# Editing a nanobody against a cullin neddylation domain

The target is a cullin neddylation domain-containing protein from Digenea, possibly just one domain of it.

Target sequence: MPLTPENQVQSITVKESEPERQETRARADENRRYVIEATIVRVMKARKTLGHGQLVVEVIEQLKSRFVPTPVMIKQRIESLIEREFLARMEDDRRVYRYLA

Starting nanobody, numbered sequentially like the target: QVQLQESGGGLVQAGGSLRLSCAASGRTDSIYKMGWFRQAPGKEREFVAAVYLDLGLAYNADSVKGRFTISRDNAKNTVSLQMNSLKPEDTAVYYCAADVELRGGFDAFDYWGQGTQVTVSS

The predicted pose of the binder on its target:
């Protein structure tokens, strides 16, 4: 059974001080980035190579029951993963990605 | 379904170190992240640390930052928690947890181990 600790901020209701609310939003945004990245890596690990459009579709399909990431958010996470060498662009078609390990 | 087995708990003096391990079995290819929680007597279970397995990205609760380090082992079905500079307030049952549904929260997990006791004496 998943735990939802009583002191975890899962609400946007403002009953707390402004600094605590801002930190809660920052943690939620950070978590969304990690969730998108984890999903991209899972898809790419299974596919080995995949075009940008198809990768975006698959990531949205896997996440839509939780939240719907925008294509811009997904692209930003793909670029971050390329910079960190989880993925690379194909030399002969830079709209296609390859899983690196 | 996933099974988790903790090991490495015990009694240690304040200032000492201890390393916990958690072995996952079952459908381990479905696990996104693994982590550790702890629960002291009379207190709520609290988040300690977690790591996204494929990303290798780790994060900690503020209360243990700089003292505890979570890592994944080369076996890829095991995570470890290196606990340094232990204090009496770290005394708790430590639980391994796994997230297979990617529920979105830093502390959201689906599967739990039975726990291992860590006791830090002054």
């Amino acid at each position: 059974m998943p735990l939802t600790p009583e002191n975890q901020v899962q609400s946007i209701t403002v009953k707390e001080s402004e600094p605590e609310r801002q930190e809660t939003r920052a943690r939620a945004d950070e978590n969304r980035r990690y969730v998108i990245e984890a999903t991209i890596v899972r898809v790419m690990k299974a596919r080995k190579t995949l075009g940008h459009g198809q990768l975006v579709v698959e990531v949205i399909e896997q996440l839509k029951s939780r939240f719907v990431p925008t294509p811009v958010m997904i692209k930003q996470r793909i670029e971050s993963l390329i910079e960190r060498e989880f993925l690379a662009r194909m030399e002969d078609d830079r709209r296609v990605y390859r899983y690196l390990a | 379904q996933v099974q988790l087995q903790e090991s490495g708990g015990g009694l240690v003096q304040a200032g000492g170190s201890l390393r916990l391990s958690c072995a996952a079995s079952g459908r381990t290819d479905s696990i996104y992240k693994m982590g550790w929680f702890r629960q002291a007597p009379g207190k709520e279970r609290e988040f300690v640390a977690a790591v996204y397995l494929d990303l290798g990205l780790a994060y900690n609760a503020d209360s243990v930052k700089g003292r505890f380090t979570i890592s994944r082992d080369n076996a890829k079905n095991t995570v470890s928690l290196q606990m340094n500079s232990l204090k009496p307030e770290d005394t708790a049952v430590y639980y391994c947890a796994a997230d297979v549904e990617l529920r979105g929260g830093f502390d959201a997990f689906d599967y739990w181990g039975q726990g291992t006791q860590v006791t830090v004496s002054s």

All structures and effects on binding here are computational predictions, not measurements.

## Variant 1: p.Arg103Gly/p.Gly104Leu

What happens when these CDR3 neighbors change together?

Result: The variant ranks lower than the starting design, which remains the best design so far. Originally, binder Arg103 grazes target Arg66, and binder Gly104 forms a backbone hydrogen bond with target Asn31. The variant cannot be placed reliably, so its contacts are unknown. Leucine may crowd a turn that needs glycine.

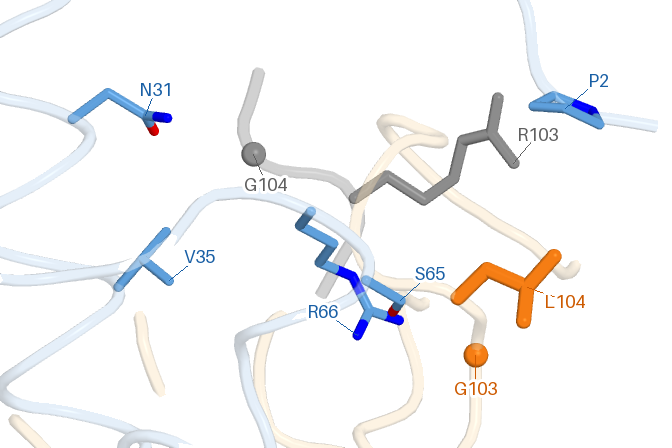
Overlay of p.Arg103Gly/p.Gly104Leu near target Asn31 and Arg66, with old side chains gray, new ones orange and target residues blue. In every panel, a dashed line is a polar contact in that particular model; a bond that most other predictions lack is treated as absent in the text.

## Variant 2: p.Ser30Ile/p.Phe106Lys

How do a greasier CDR1 and an added CDR3 charge fare?

Result: The calculation disfavors them. Binder Ser30 starts with a backbone hydrogen bond to target Arg42, while binder Phe106 rests against target Arg27, Glu30, Asn31 and Tyr34. Lysine lacks that ring's broad face, which may contribute to the uncertain placement.

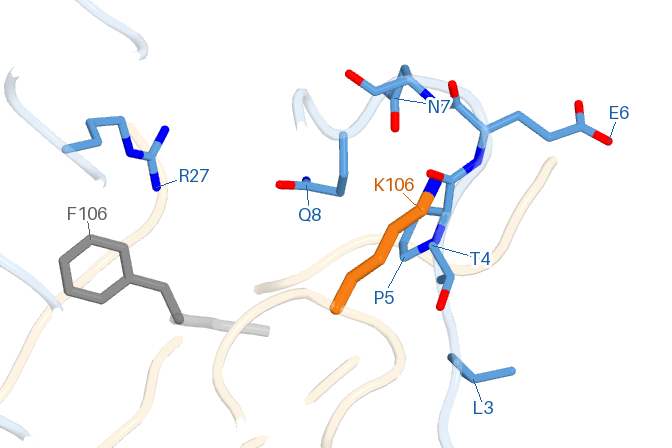
Overlay of p.Phe106Lys near target Pro5 and Arg27.

## Variant 3: p.Glu101Tyr/p.Gly104Asp

Does relocating a negative charge within CDR3 help?

Result: This is a poorer predicted binder. Both original residues make backbone hydrogen bonds, binder Glu101 to target Arg66 and binder Gly104 to target Asn31. No dependable pose emerges, perhaps because larger side chains disturb the loop shape supporting those bonds.

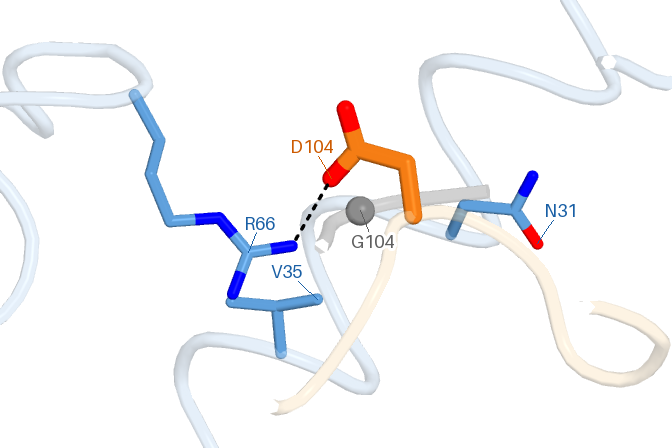
Close-up of p.Gly104Asp with target Asn31, Val35 and Arg66.

## Variant 4: p.Leu57Lys/p.Asp107Gln

What follows from adding a charge in CDR2 and removing one in CDR3?

Result: The design ranks lower. Binder Leu57 originally leans on target Tyr34, and binder Asp107 on target Pro5. The new arrangement is unresolved, but extra positive charge may suit this arginine-rich target poorly.

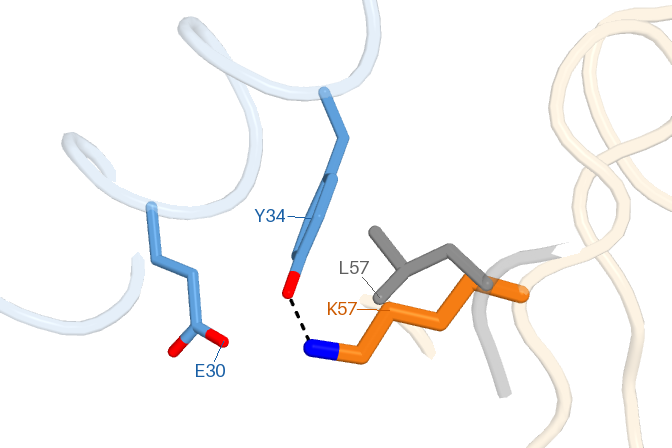
Close-up of p.Leu57Lys with target Glu30 and Tyr34.

## Variant 5: p.Leu55Gly/p.Leu102Ser

Can two loop leucines be made smaller?

Result: The pair is disfavored by the calculation. Binder Leu55 covers target Glu37, Ala38 and Phe86, while binder Leu102 meets target Val35 and hydrogen-bonds through its backbone to target Arg66. Losing so much nonpolar surface could explain why no convincing complex forms.

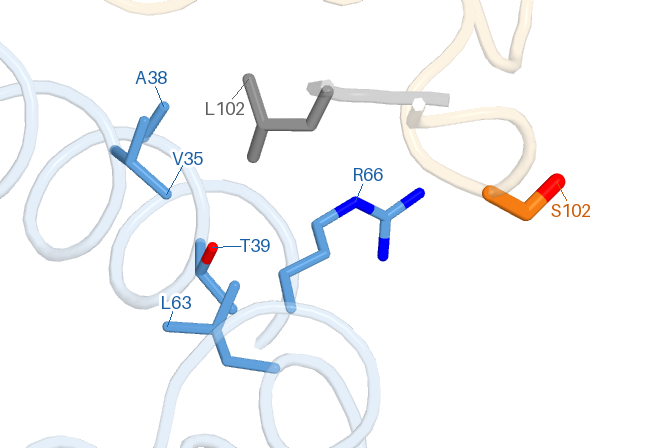
Overlay of p.Leu102Ser near target Val35 and Arg66.

## Variant 6: p.Arg103Lys/p.Phe106Tyr

How do two conservative CDR3 edits compare?

Result: They rank lower, and the pose is uncertain. Lysine retains the charge of binder Arg103, which only brushes target Arg66. Tyrosine retains the ring that binder Phe106 lays against target Asn31 and Tyr34. The contacts offer no clear explanation.

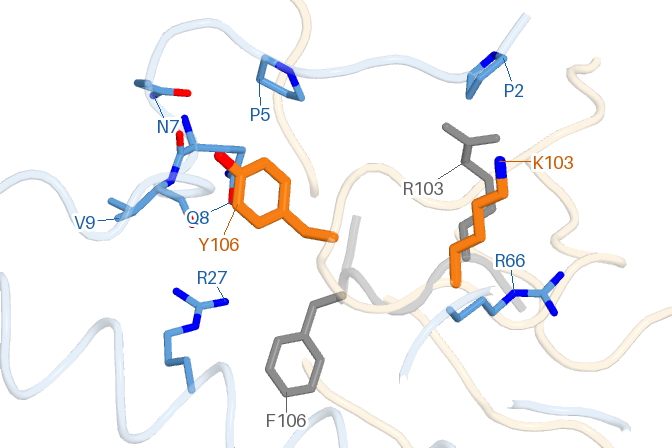
Overlay of p.Arg103Lys/p.Phe106Tyr near target Arg27 and Arg66.

## Variant 7: p.Tyr32Leu/p.Gly105Glu

What if CDR1 loses a ring and CDR3 gains an acid?

Result: The variant is a poorer predicted binder, with no settled position. Binder Tyr32 originally contacts target Ala38 and Arg42, hydrogen-bonding to the latter, while binder Gly105 skims target Asn31. Leucine offers neither a ring nor a side-chain hydrogen bond, though the glycine edit could also be responsible.

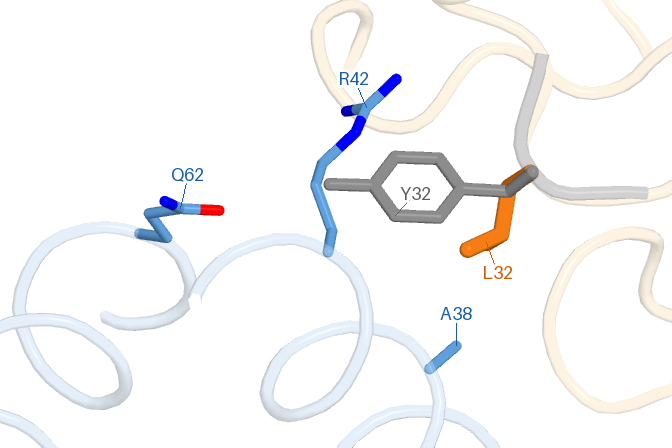
Overlay of p.Tyr32Leu near target Ala38 and Arg42.

## Variant 8: p.Arg103Gly/p.Phe106Tyr

How does tyrosine at binder position 106 fare with glycine at 103?

Result: The calculation disfavors this pairing, and the placement is doubtful. Glycine removes the side chain that grazes target Arg66, and tyrosine adds a hydroxyl to the ring beside target Tyr34. Neither edit appears alone, so their effects cannot be separated.

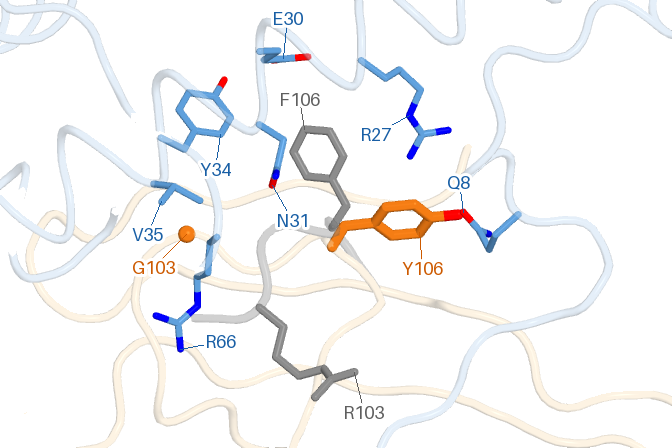
Overlay of p.Arg103Gly/p.Phe106Tyr near target Asn31, Tyr34 and Arg66.

## Variant 9: p.Ile31Glu/p.Leu57Pro

What do an acid in CDR1 and a proline in CDR2 do?

Result: The design ranks lower. Binder Ile31 has only marginal contact with target Arg42, and binder Leu57 lies against target Tyr34. Glutamate might pair with the arginine, but no trustworthy pose supports that. Proline could distort CDR2.

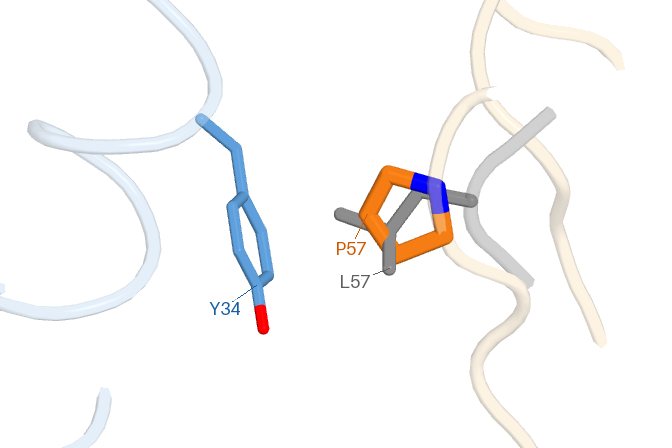
Overlay of p.Leu57Pro near target Tyr34.

## Variant 10: p.Phe106Leu/p.Phe109Trp

What if one CDR3 phenylalanine shrinks and another grows?

Result: This is a poorer predicted binder, and its pose is unclear. Binder Phe106 spans four target residues between Arg27 and Tyr34, which leucine may cover less well. Binder Phe109 has no consistent target contact, so tryptophan might act through loop shape.

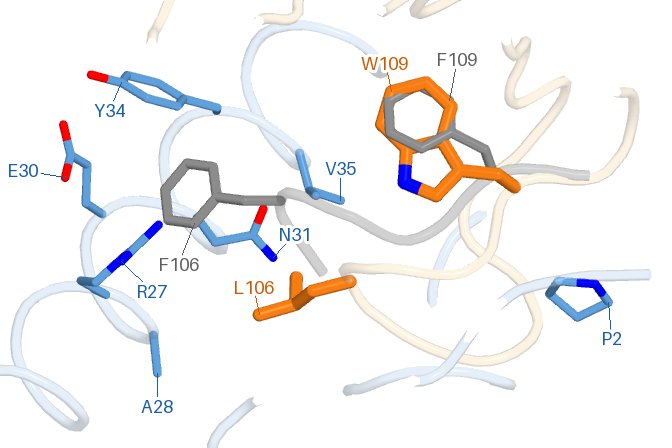
Overlay of p.Phe106Leu/p.Phe109Trp near target Arg27, Asn31 and Tyr34.

## Variant 11: p.Arg103Ser/p.Gly105Asn

Do small polar residues suit these CDR3 positions?

Result: They are disfavored by the calculation, with no reliable docking. Binder Arg103 and Gly105 make only glancing contact with target Arg66 and Asn31, respectively. Such slight contacts do not explain the outcome.

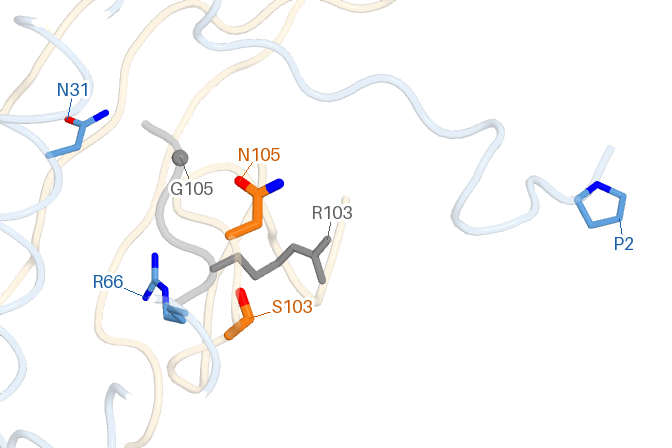
Close-up of p.Arg103Ser/p.Gly105Asn with target Asn31 and Arg66.

## Variant 12: p.Leu57Glu/p.Gly105Glu

How does adding glutamate to both CDR2 and CDR3 turn out?

Result: The variant ranks lower and cannot be positioned with confidence. Charges replace binder Leu57, against target Tyr34, and binder Gly105, near target Asn31. Lysine, proline and glutamate at 57 all accompany declines, hinting that leucine fits better, although each comes with another edit.

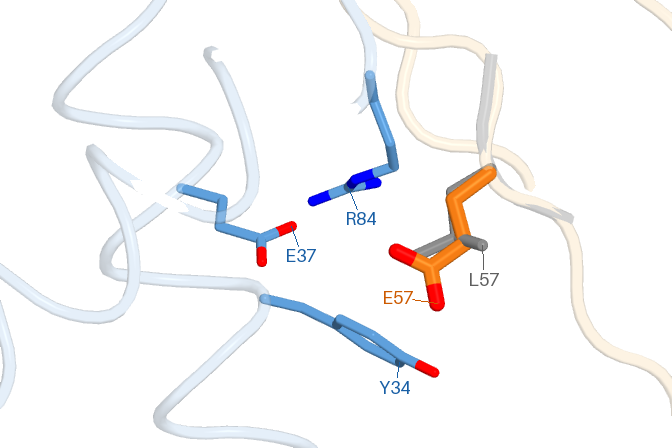
Overlay of p.Leu57Glu near target Tyr34, Glu37 and Arg84.

## Variant 13: p.Leu55Glu/p.Phe109Trp

What about an acid in CDR2 with a larger CDR3 ring?

Result: The calculation disfavors the combination, and the complex is poorly defined. Glutamate replaces binder Leu55 beside target Glu37, Ala38 and Phe86, where it could meet both charge repulsion and nonpolar surface. Binder Phe109 has no persistent contact to lose.

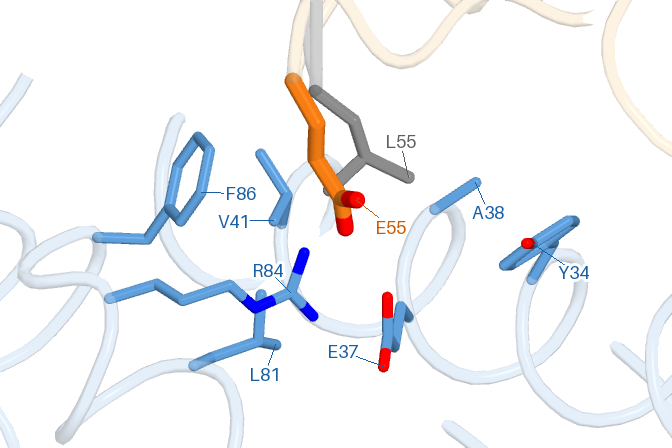
Overlay of p.Leu55Glu near target Glu37, Ala38 and Phe86.

## Variant 14: p.Phe106Leu/p.Phe109Val

Can aliphatic side chains replace both CDR3 phenylalanines?

Result: This is a poorer predicted binder, without a credible pose. Of the two, only binder Phe106 steadily contacts the target, around Asn31 and Tyr34. Lysine, tyrosine and leucine there all accompany declines, suggesting a particular fit for phenylalanine in the starting pose, though none is isolated.

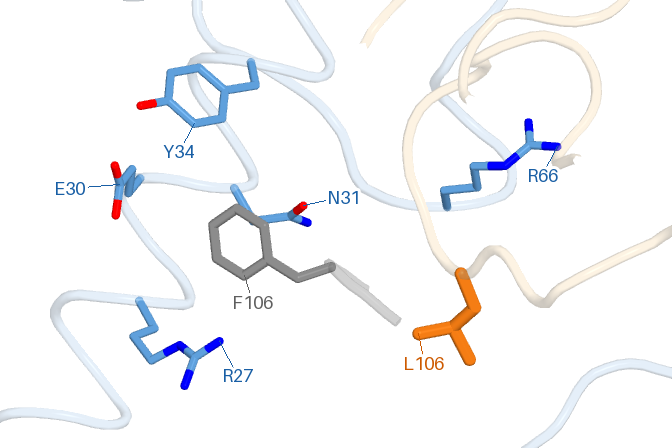
Overlay of p.Phe106Leu near target Arg27, Asn31 and Tyr34.

## Variant 15: p.Asp29Ile/p.Leu102Phe

Does more hydrophobic bulk in CDR1 and CDR3 help?

Result: The design ranks lower, leaving the starting sequence in place. Binder Asp29 grazes target Arg42, while binder Leu102 contacts target Val35 and Arg66. The variant's placement is uncertain. With serine also disfavored in variant 5, position 102 may need a side chain of about leucine's size.

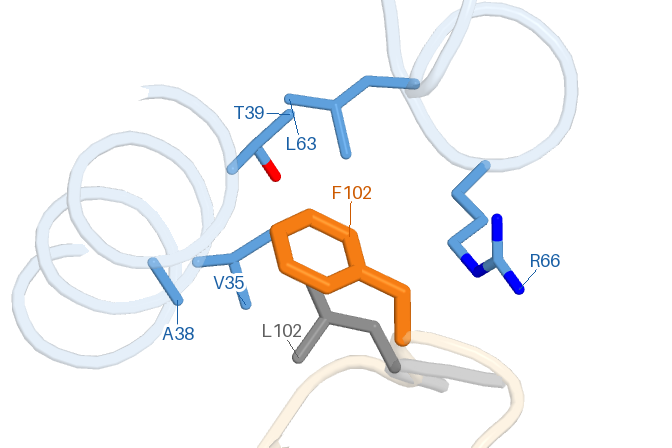
Overlay of p.Leu102Phe near target Val35 and Arg66.

## Variant 16: p.Tyr32Trp/p.Ala108Ser

What follows from a larger CDR1 ring and an added CDR3 hydroxyl?

Result: The variant ranks far higher and becomes the best design so far, carrying both edits forward. Binder Trp32 gives up the tyrosine's hydrogen bond to target Arg42, but still lies against target Ala38 and Arg42 and now reaches Thr39. The pose shifts, and binder Tyr52 gains a hydrogen bond to target Asn31.

Binder position 108 makes no stable target contact before or after. The broader ring covering more helical surface is therefore a plausible explanation, but an indirect effect of serine cannot be excluded.

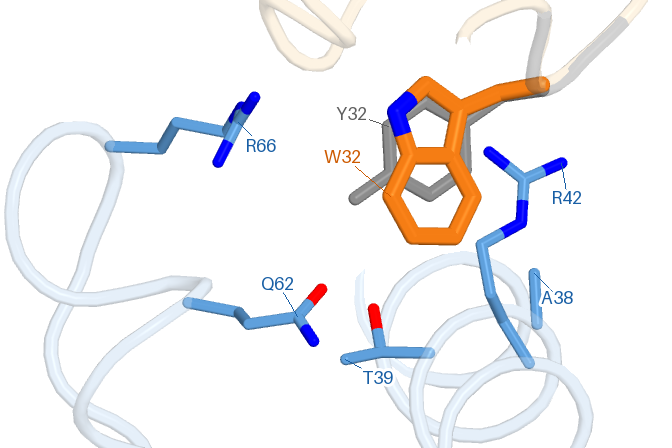
Overlay of p.Tyr32Trp near target Ala38, Thr39 and Arg42.

## Variant 17: p.Trp32Arg/p.Ala58Ser

How does the best design so far respond to arginine in CDR1 and serine in CDR2?

Result: It becomes a far poorer predicted binder with no dependable pose, and both edits are dropped. Arginine replaces the ring covering target Ala38, Thr39 and Arg42, and may be repelled by the last. Binder Ala58 makes backbone-to-backbone hydrogen bonds with target Gln10 and Ile12. Serine could in principle keep those, making the lost ring the likelier cause.

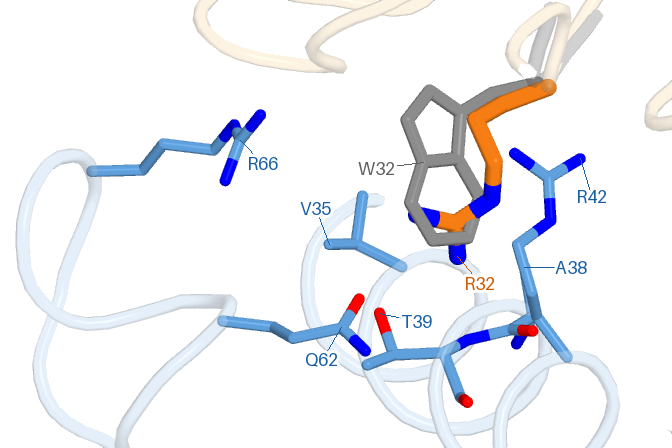
Overlay of p.Trp32Arg near target Ala38, Arg42 and Arg66.

## Variant 18: p.Asp29Trp/p.Glu101Asp

What if the best design so far gains another CDR1 tryptophan and a shorter CDR3 acid?

Result: The calculation favors this variant over variant 16, and both edits are kept. Binder Trp29 makes a backbone hydrogen bond to target Arg42, which the aspartate only grazed. Binder Asp101 preserves the backbone bond to target Arg66.

The pose shifts again: binder Trp32 leaves target Thr39 but gains target Tyr34, Val35 and Arg66. Binder Tyr52 loses its bond to target Asn31, and binder Asp54 loses contact with target Val41. The gain may come from reseating Trp32, but neither edit can be credited alone.

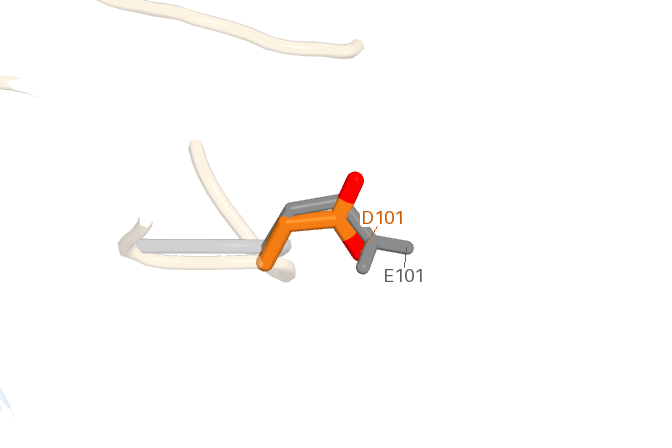
Overlay of p.Glu101Asp, with no target residue close enough to be drawn.

## The final design

The best design overall carries p.Asp29Trp/p.Tyr32Trp/p.Glu101Asp/p.Ala108Ser. It ranks far higher than the start, and its predicted interface is moderately confident.

Final sequence: QVQLQESGGGLVQAGGSLRLSCAASGRTWSIWKMGWFRQAPGKEREFVAAVYLDLGLAYNADSVKGRFTISRDNAKNTVSLQMNSLKPEDTAVYYCAADVDLRGGFDSFDYWGQGTQVTVSS

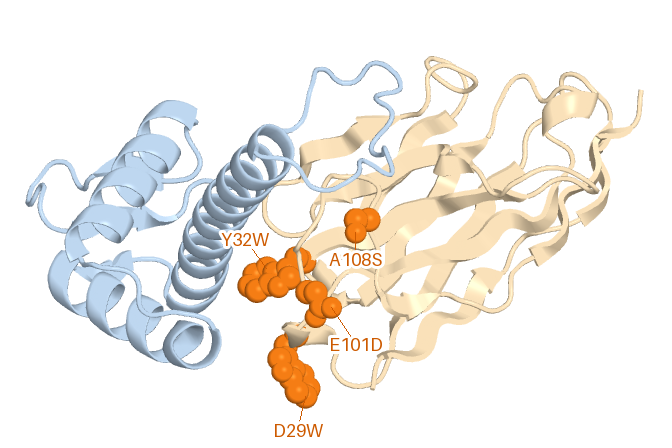
The final complex, with the target pale blue, the binder pale orange and side chains that differ from the start as orange spheres.

## What this target wants

The predictions favor a broad aromatic side chain at binder position 32, where tryptophan contacts target Tyr34, Val35, Ala38, Arg42 and Arg66. They also favor keeping binder Tyr52, Leu55 and Leu102 around target Tyr34, with Leu55 reaching target Phe86. An acid suits binder position 54, where aspartate forms a salt bridge with target Arg42, in place of its starting partner, Lys45.

Backbone hydrogen bonds supply much of the rest: binder Trp29 and Ile31 to target Arg42, binder Asp54 to target Tyr34, binder Asp101 to target Arg66, and binder Leu102 and Gly104 to target Asn31. Preserving loop shape therefore appears important, including the glycines at binder positions 104 and 105.

The predictions argue against leucine or arginine at binder position 32, charges at 55 or 57, and much smaller or larger residues at 102. Replacing binder Phe106 is disfavored in the starting pose, although it is not among the final design's main contacts. Because every variant pairs two edits, each of these preferences remains an inference.